# Editing a minibinder against a Micrococcaceae acyltransferase

The starting design was an 83-residue minibinder, modelled against the N-terminal stretch of an acyltransferase from Micrococcaceae.

Target sequence: MAPSPEYAVHLGKHVKIYRGNEILGPVVIGDRSFINRDGYVRSQVTIGSRVAIGAYCRLVTDNHELGGPAQRAGKLILAPINIGDGVFIGANVTVIGGVNIGAGSIVGAGAVVTKDVPPNSVVVGVPARVIRTLEG

Starting design: PVRFRLDFPPPDNDDETTSLTLVALIPGGRAARPHVTVTPDGAVKIQVEAAADGDYAVKPKRTRTDDRVTITAELEPTKKKKK

Structure prediction before any mutation:
Amino acid sequence: MAPSPEYAVHLGKHVKIYRGNEILGPVVIGDRSFINRDGYVRSQVTIGSRVAIGAYCRLVTDNHELGGPAQRAGKLILAPINIGDGVFIGANVTVIGGVNIGAGSIVGAGAVVTKDVPPNSVVVGVPARVIRTLEG
Amino acid sequence: PVRFRLDFPPPDNDDETTSLTLVALIPGGRAARPHVTVTPDGAVKIQVEAAADGDYAVKPKRTRTDDRVTITAELEPTKKKKK
């Protein structure tokens, strides 16, 4: 049993967090990033610098292994999420645990990101997929 | 005791108010959700969302180093009330 937990949130310079965001540390948010209203950020999320995150986003690091039919939610899994510098995430996006979103990428509003996103890419949809590569 | 920590550089004239709910998990499967507001002049306001029975108090402490302001807080069980 670990000693008393510390739920740490580290903010860089000029970070803006709009109302209604819930954050469970540890979380790091780099310089000049913002998170628009009513988001949800679970532990072990690292957000880089100059990242823009739209309203109603969910960065969910926790999941469960596949259990049997009596209880499909098996063993708890925690897997970090990393958001690279300069990323733009549209409103109402869900990112699941273990995903790395490469620097400079854009995630379309309403997307569910279940796999890593390469740098400088536009991903959209449920599940999100790359529809365009941007100039780096 | 369960603790939370928020650390940030001192705001300057161009910064806006920061507002967020820090989540701290407490024994028994519940969570405390203090709401923290930091204004550009560096004032800090902490509100604890009412629990079903008001079991915990937030005891914030503010420290400042060269380039950082650190807010730590411990969640302490409240004493039974007498009125």

Two binder strands paired with the target through backbone hydrogen bonds. The first ran along target Pro5 to Leu11, and the second along target Ile17 to Ile23. Binder Leu6, Phe8, Leu20 and Leu22 covered a hydrophobic patch formed by target Val9, Leu11, Ile17 and Ile23, while salt bridges reached target Glu6, Lys16 and Glu22.

Every structure and binding effect here is a computed prediction, presumably a reasonable guess, and none was measured.

## Trial 1: alanine 24 to glutamine

Binder Ala24, in the third strand, rested against target Tyr7. Replacing it with glutamine was predicted to destabilize the complex, so the starting design remained the incumbent, the best so far. The variant could not be placed reliably on the target. A longer, polar side chain may fit poorly where a methyl group met the aromatic ring.

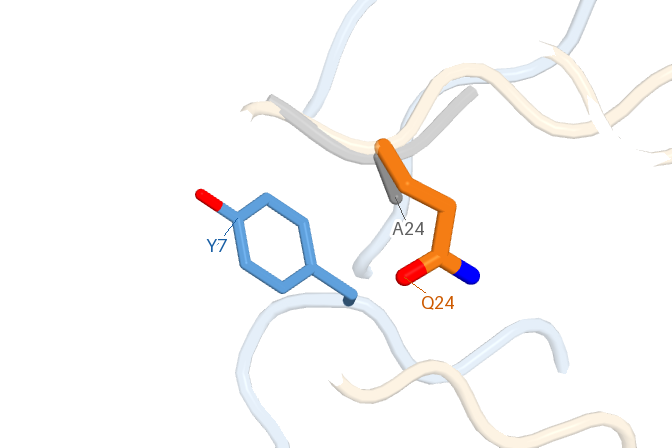
Alanine 24 to glutamine beside target Tyr7, with the old side chain gray, the new one orange and the target blue. Throughout, dashed lines are the polar contacts of just the one model drawn; only those that persist from model to model count as bonds in the text.

## Trial 2: arginine 5 to asparagine, alanine 24 to leucine, arginine 33 to tyrosine

In the first strand, binder Arg5 lay against target Glu6 and Ala8, formed a salt bridge with that glutamate, and paired its backbone with target Tyr7 and Val9. Binder Ala24 touched target Tyr7, and the binder's loop residue Arg33 formed a salt bridge with target Glu22.

Predicted binding was weaker, and the edits were dropped. No dependable pose emerged. Removing two charge pairs or crowding Tyr7 could have contributed, but the effects cannot be separated.

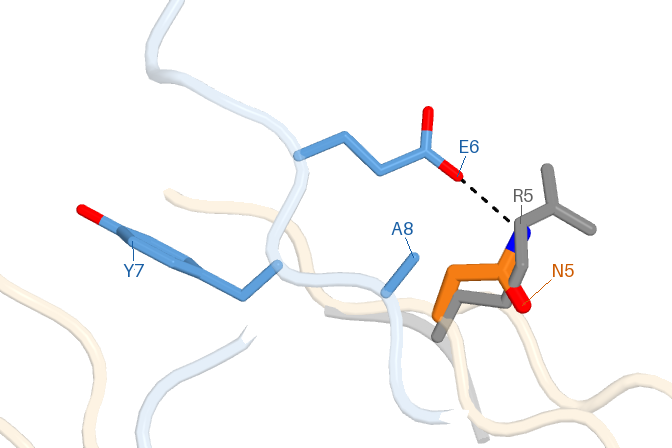
Arginine 5 to asparagine, with target Glu6, Tyr7 and Ala8.

## Trial 3: phenylalanine 8 to tyrosine, leucine 20 to glutamate, arginine 68 to lysine

Binder Phe8, in the first strand, contacted target Leu11, whose backbone also hydrogen-bonded to Arg68 in a binder loop. In the second strand, binder Leu20 sat against target Ile17 and Ile23.

This variant was predicted to bind far worse and was discarded. Its position on the target was uncertain. A carboxylate between two isoleucines is a plausible cause, since burying charge is costly, although no edit was tested alone.

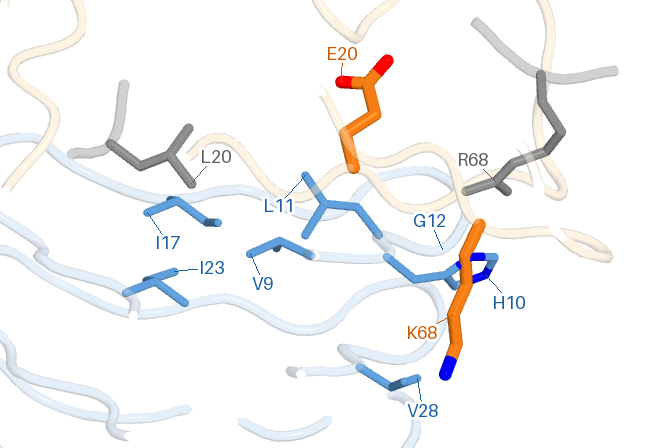
Leucine 20 to glutamate and arginine 68 to lysine, overlaid on the incumbent's pose near target Leu11, Ile17 and Ile23.

## Trial 4: arginine 3 to leucine

Early in the first strand, binder Arg3 made backbone hydrogen bonds with target Pro5 and Tyr7 and a salt bridge with target Glu6. The predicted effect of leucine was negative, so arginine stayed.

Leucine only grazed Tyr7. Binder Pro1 also lost its hydrogen bond to target Ser4, and binder Val2 and Arg5 lost their packing against target Tyr7 and Glu6, respectively. This suggests a general loosening of the strand's end, beyond any single contact.

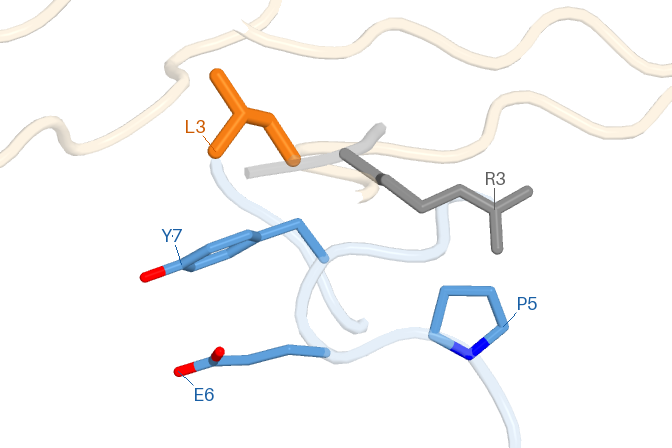
Arginine 3 to leucine, with target Pro5, Glu6 and Tyr7.

## Trial 5: threonine 21 to isoleucine

Binder Thr21, in the second strand, paired its backbone with target Asn21 and Ile23 and leaned on target Glu22. Isoleucine was predicted to boost binding, and this variant became the incumbent.

It kept those contacts and added packing against target Gly20 and Asn21, while the salt bridge from binder Arg3 to target Glu6 disappeared. Both threonine and isoleucine are beta-branched and suit strands. The extra nonpolar surface may have helped, at least in this version of the binder.

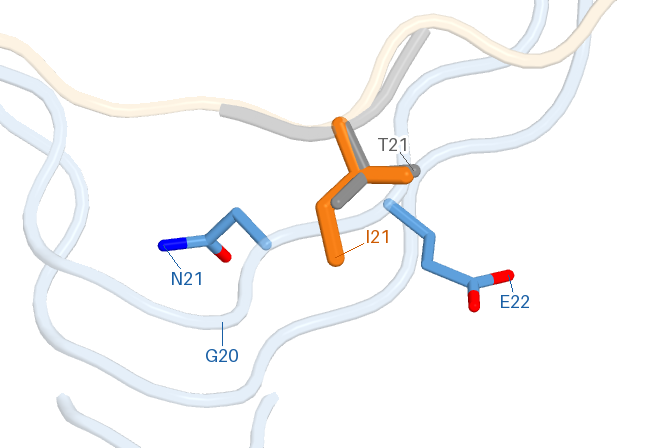
Threonine 21 to isoleucine, with target Gly20, Asn21 and Glu22.

## Trial 6: valine 2 to methionine

At the start of the first strand, binder Val2 touched target Pro5 and Tyr7. Methionine was predicted to diminish binding and was not kept.

It retained only the Pro5 contact. Farther away, binder Asp15 and Val23 stopped packing against target His14 and Glu22, respectively, and binder Glu16 lost its salt bridge to target Lys16. The binder may have shifted as a whole, though the local contacts do not explain why.

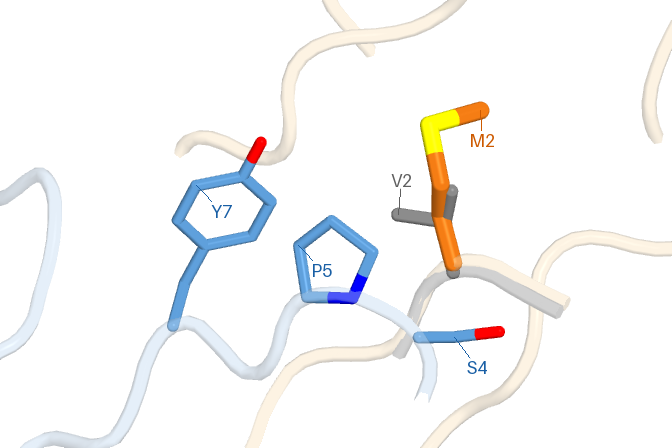
Valine 2 to methionine, with target Ser4, Pro5 and Tyr7.

## Trial 7: leucine 22 to glutamate

From the second strand, binder Leu22 reached target Val9. With glutamate there, predicted binding was far weaker, and the incumbent stood. No reliable binding arrangement was found. The likely problem was a charge that would have to shed water against a nonpolar surface, with nothing to compensate.

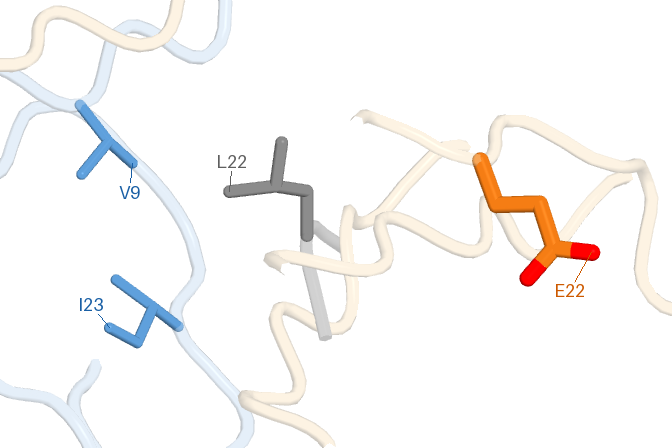
Leucine 22 to glutamate, overlaid on the incumbent's pose near target Val9 and Ile23.

## Trial 8: leucine 22 to tryptophan

The same binder leucine, against target Val9, was next exchanged for a large aromatic residue. This was predicted to destabilize the complex severely, so leucine remained. The pose was again unresolved. Together with the glutamate result, this suggests a site that selects for size and shape as well as hydrophobicity.

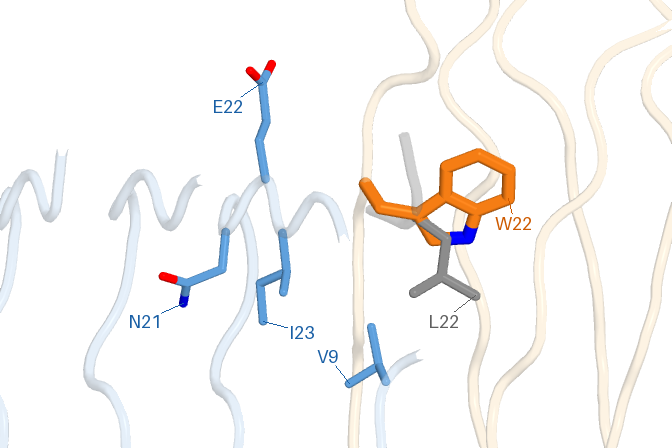
Leucine 22 to tryptophan, with target Val9, Asn21, Glu22 and Ile23.

## Trial 9: leucine 25 to proline

In the incumbent, binder Leu25 in the third strand contacted only target Tyr7. The proline variant was predicted to bind better and was carried forward.

Proline met both Tyr7 and Leu24 of the target. Meanwhile, binder Val2 lost its packing against Tyr7, and binder Arg3 lost its backbone bond to Tyr7 and its packing against target Glu6. Proline often disrupts strands, but here its compact ring may have fitted the surface while holding the backbone in a useful shape.

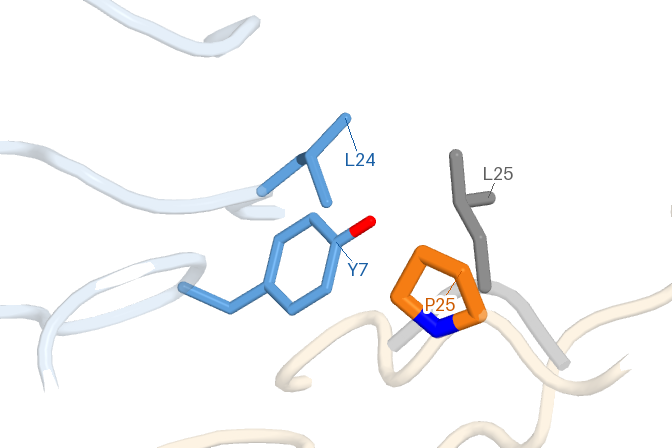
Leucine 25 to proline, with target Tyr7 and Leu24.

## Trial 10: phenylalanine 4 to isoleucine, asparagine 13 to glutamate, threonine 18 to isoleucine

Binder Phe4, in the first strand, only brushed target Tyr7, and the binder's loop residue Asn13 had no consistent target contact. In the second strand, binder Thr18 lay against target Ile17 and hydrogen-bonded to the backbone of target Val15.

Together the edits were predicted to stabilize the complex, and all three entered the incumbent. Binder Ile18 kept the Ile17 contact without the hydrogen bond, while Ile4 and Glu13 engaged the target no more than their predecessors had. Binder Pro1, Val2 and Arg3 regained contacts with target Ser4, Tyr7 and Pro5, respectively. A better-seated first strand or a more hydrophobic partner for Ile17 could explain the gain, but no single edit can be credited.

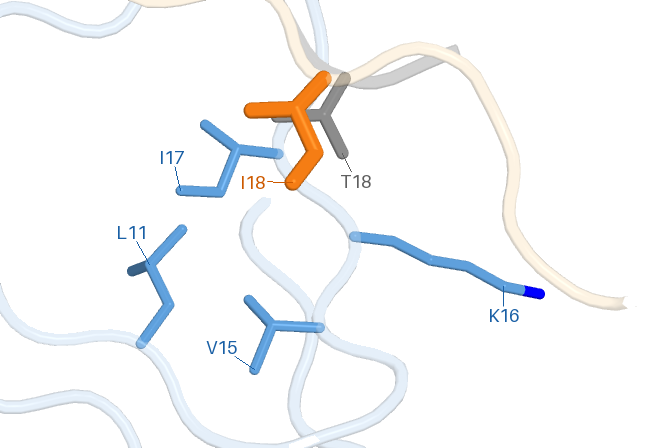
Threonine 18 to isoleucine, with target Leu11, Val15, Lys16 and Ile17.

## Trial 11: proline 60 to isoleucine

Binder Pro60 lay in the seventh strand, without any lasting target contact. The predicted effect of isoleucine was strongly negative, and the edit was rejected. The variant had no trustworthy pose. Interface contacts do not explain this, though the proline may support the binder's own fold.

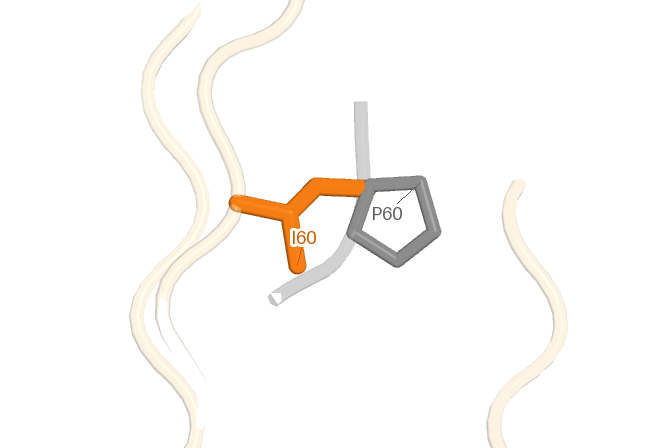
Proline 60 to isoleucine, with no target residue close enough to draw.

## Trial 12: serine 19 to aspartate

Binder Ser19, in the second strand, paired its backbone with target Ile17. Aspartate left predicted binding about the same, so serine stayed.

The pairing persisted, aspartate rested against target Arg19, and binder Ile18 picked up target Leu11. No salt bridge with the arginine appeared, which may be why the added charge brought no clear benefit.

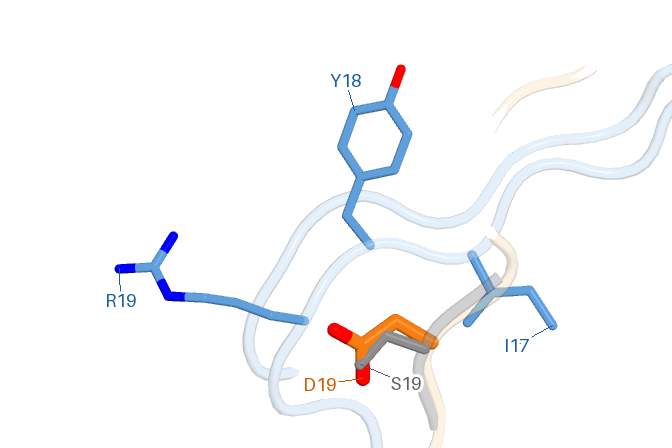
Serine 19 to aspartate, with target Ile17, Tyr18 and Arg19.

## Trial 13: arginine 5 to lysine

Binder Arg5 still packed against target Glu6 and Ala8, with its salt bridge and backbone pairing intact. The lysine variant was predicted to bind about equally well and did not displace the incumbent. Lysine reproduced all those contacts, suggesting that either long, positive side chain serves beside Glu6.

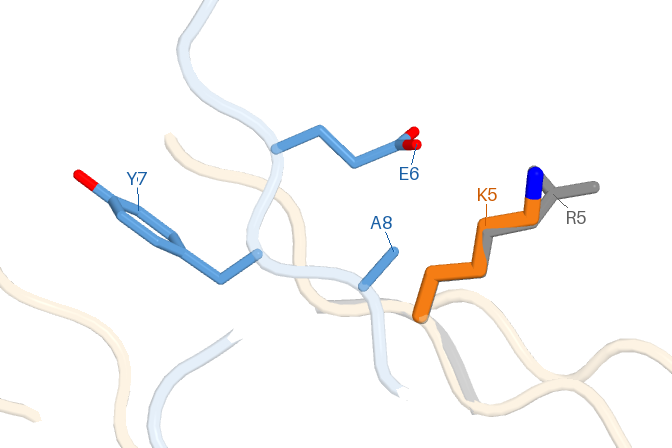
Arginine 5 to lysine, with target Glu6, Tyr7 and Ala8.

## Trial 14: proline 1 to methionine

At the binder's N-terminus, Pro1 made a backbone hydrogen bond to target Ser4. Methionine had an essentially neutral predicted effect and was not adopted. It only skimmed target Ser4 and Pro5, so that terminal hydrogen bond probably contributed little.

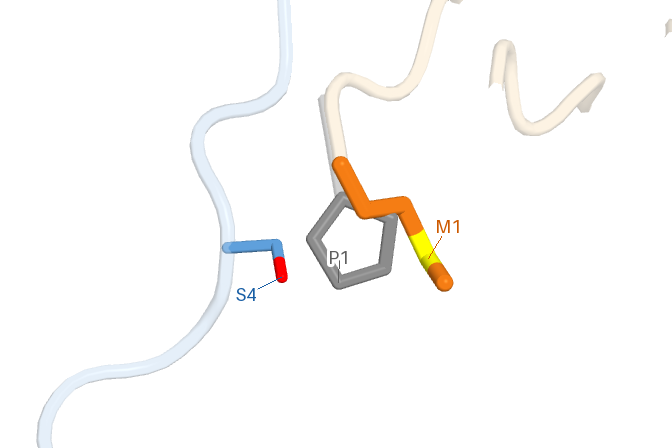
Proline 1 to methionine, with target Ser4.

## Trial 15: glutamate 16 to lysine

From a loop, binder Glu16 packed against target Lys16, formed a salt bridge with it, and hydrogen-bonded to target Tyr18. Reversing the charge hardly changed predicted binding, and glutamate was retained.

The new lysine made only glancing contact with either residue. Water competes for surface salt bridges, and a flexible side chain can turn away from a like charge, which may explain the tolerance.

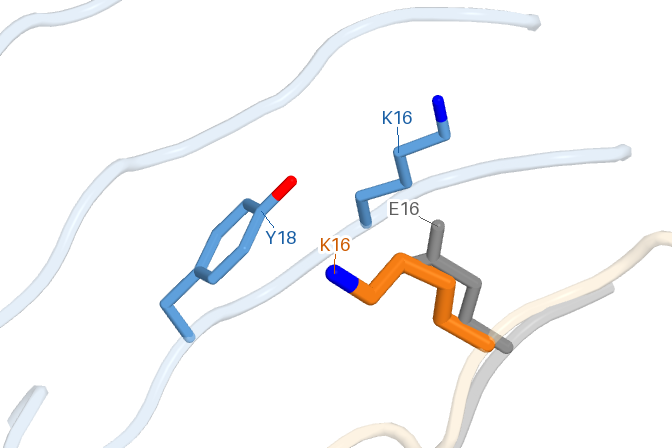
Binder glutamate 16 to lysine, with target Lys16 and Tyr18.

## Trial 16: isoleucine 21 to threonine

This edit reversed trial 5. Binder Ile21 now touched target Gly20 and Glu22 and paired with the backbone of target Asn21 and Ile23. Predicted binding was roughly unchanged, leaving isoleucine in place.

Threonine kept everything except the Gly20 contact, and binder Ile18 gained packing against target Leu11. Isoleucine's earlier advantage apparently depended on context, and the intervening edits may have made it dispensable.

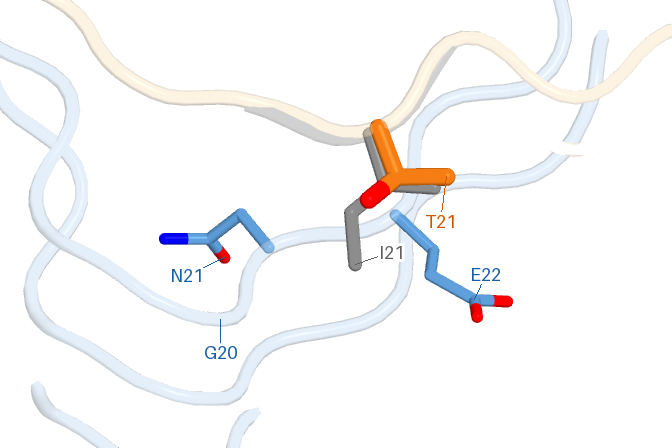
Isoleucine 21 to threonine, with target Gly20, Asn21 and Glu22.

## Trial 17: valine 23 to isoleucine

Just past the second strand, binder Val23 nestled against target Glu22, Ile23 and Leu24 and made a backbone hydrogen bond with target Ile23. The edit was predicted neither to boost nor to diminish binding appreciably, so valine remained. The contacts were the same, and the extra carbon presumably found little more to cover.

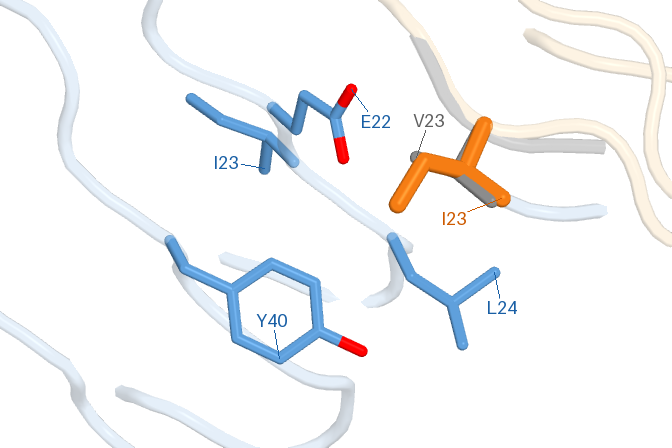
Binder valine 23 to isoleucine, with target Glu22, Ile23, Leu24 and Tyr40.

## Trial 18: valine 2 to arginine

Binder Val2 now rested on target Tyr7 alone. With arginine, predicted binding stayed about level, and the incumbent was kept.

Arginine scarcely reached Tyr7, but binder Ala24 gained contact with that ring, possibly compensating. Valine's packing therefore seemed dispensable here, and size alone is unlikely to explain the methionine result in an earlier background.

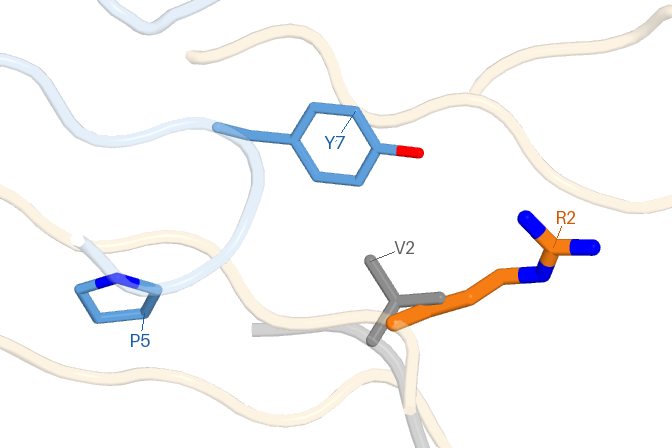
Valine 2 to arginine, with target Pro5 and Tyr7.

## The final design

The best design was the incumbent from trial 10, predicted to bind far better than the start and with a confidently modelled interface. It carried phenylalanine 4 to isoleucine, asparagine 13 to glutamate, threonine 18 to isoleucine, threonine 21 to isoleucine and leucine 25 to proline.

Final sequence: PVRIRLDFPPPDEDDETISLILVAPIPGGRAARPHVTVTPDGAVKIQVEAAADGDYAVKPKRTRTDDRVTITAELEPTKKKKK

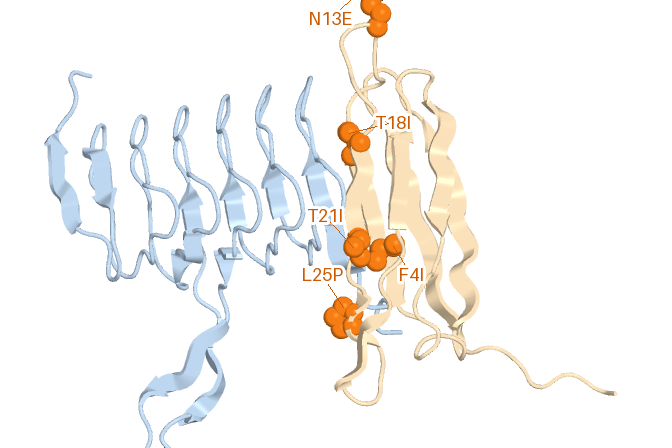
The whole final complex, with the target pale blue, the binder pale orange and side chains that differ from the start as orange spheres.

## What this target wants from a binder

The predictions favor two strands paired with the target backbone, with nonpolar side chains covering target Val9, Leu11, Ile17 and Ile23. Binder positions 6, 8, 18, 20 and 22 supplied that cover. The clearest preference was for leucine at 22, where both charge and bulk were heavily penalized. Support for Leu20 and Ile18 came only from combined edits.

Around target Tyr7 and Leu24, the predictions favor compact binder residues: alanine at 24, proline at 25, and valine or isoleucine at 23. Binder position 21 suited isoleucine, though threonine eventually did as well. Near target Glu6, arginine outperformed leucine at binder position 3, and either arginine or lysine served at 5.

Binder positions 1, 16 and 19 tolerated the edits tried, while position 2 gave mixed results. The predictions argue mainly against putting charge on the hydrophobic patch, enlarging binder positions 22 or 24, and assuming that a residue away from the interface, such as binder Pro60, is free to change.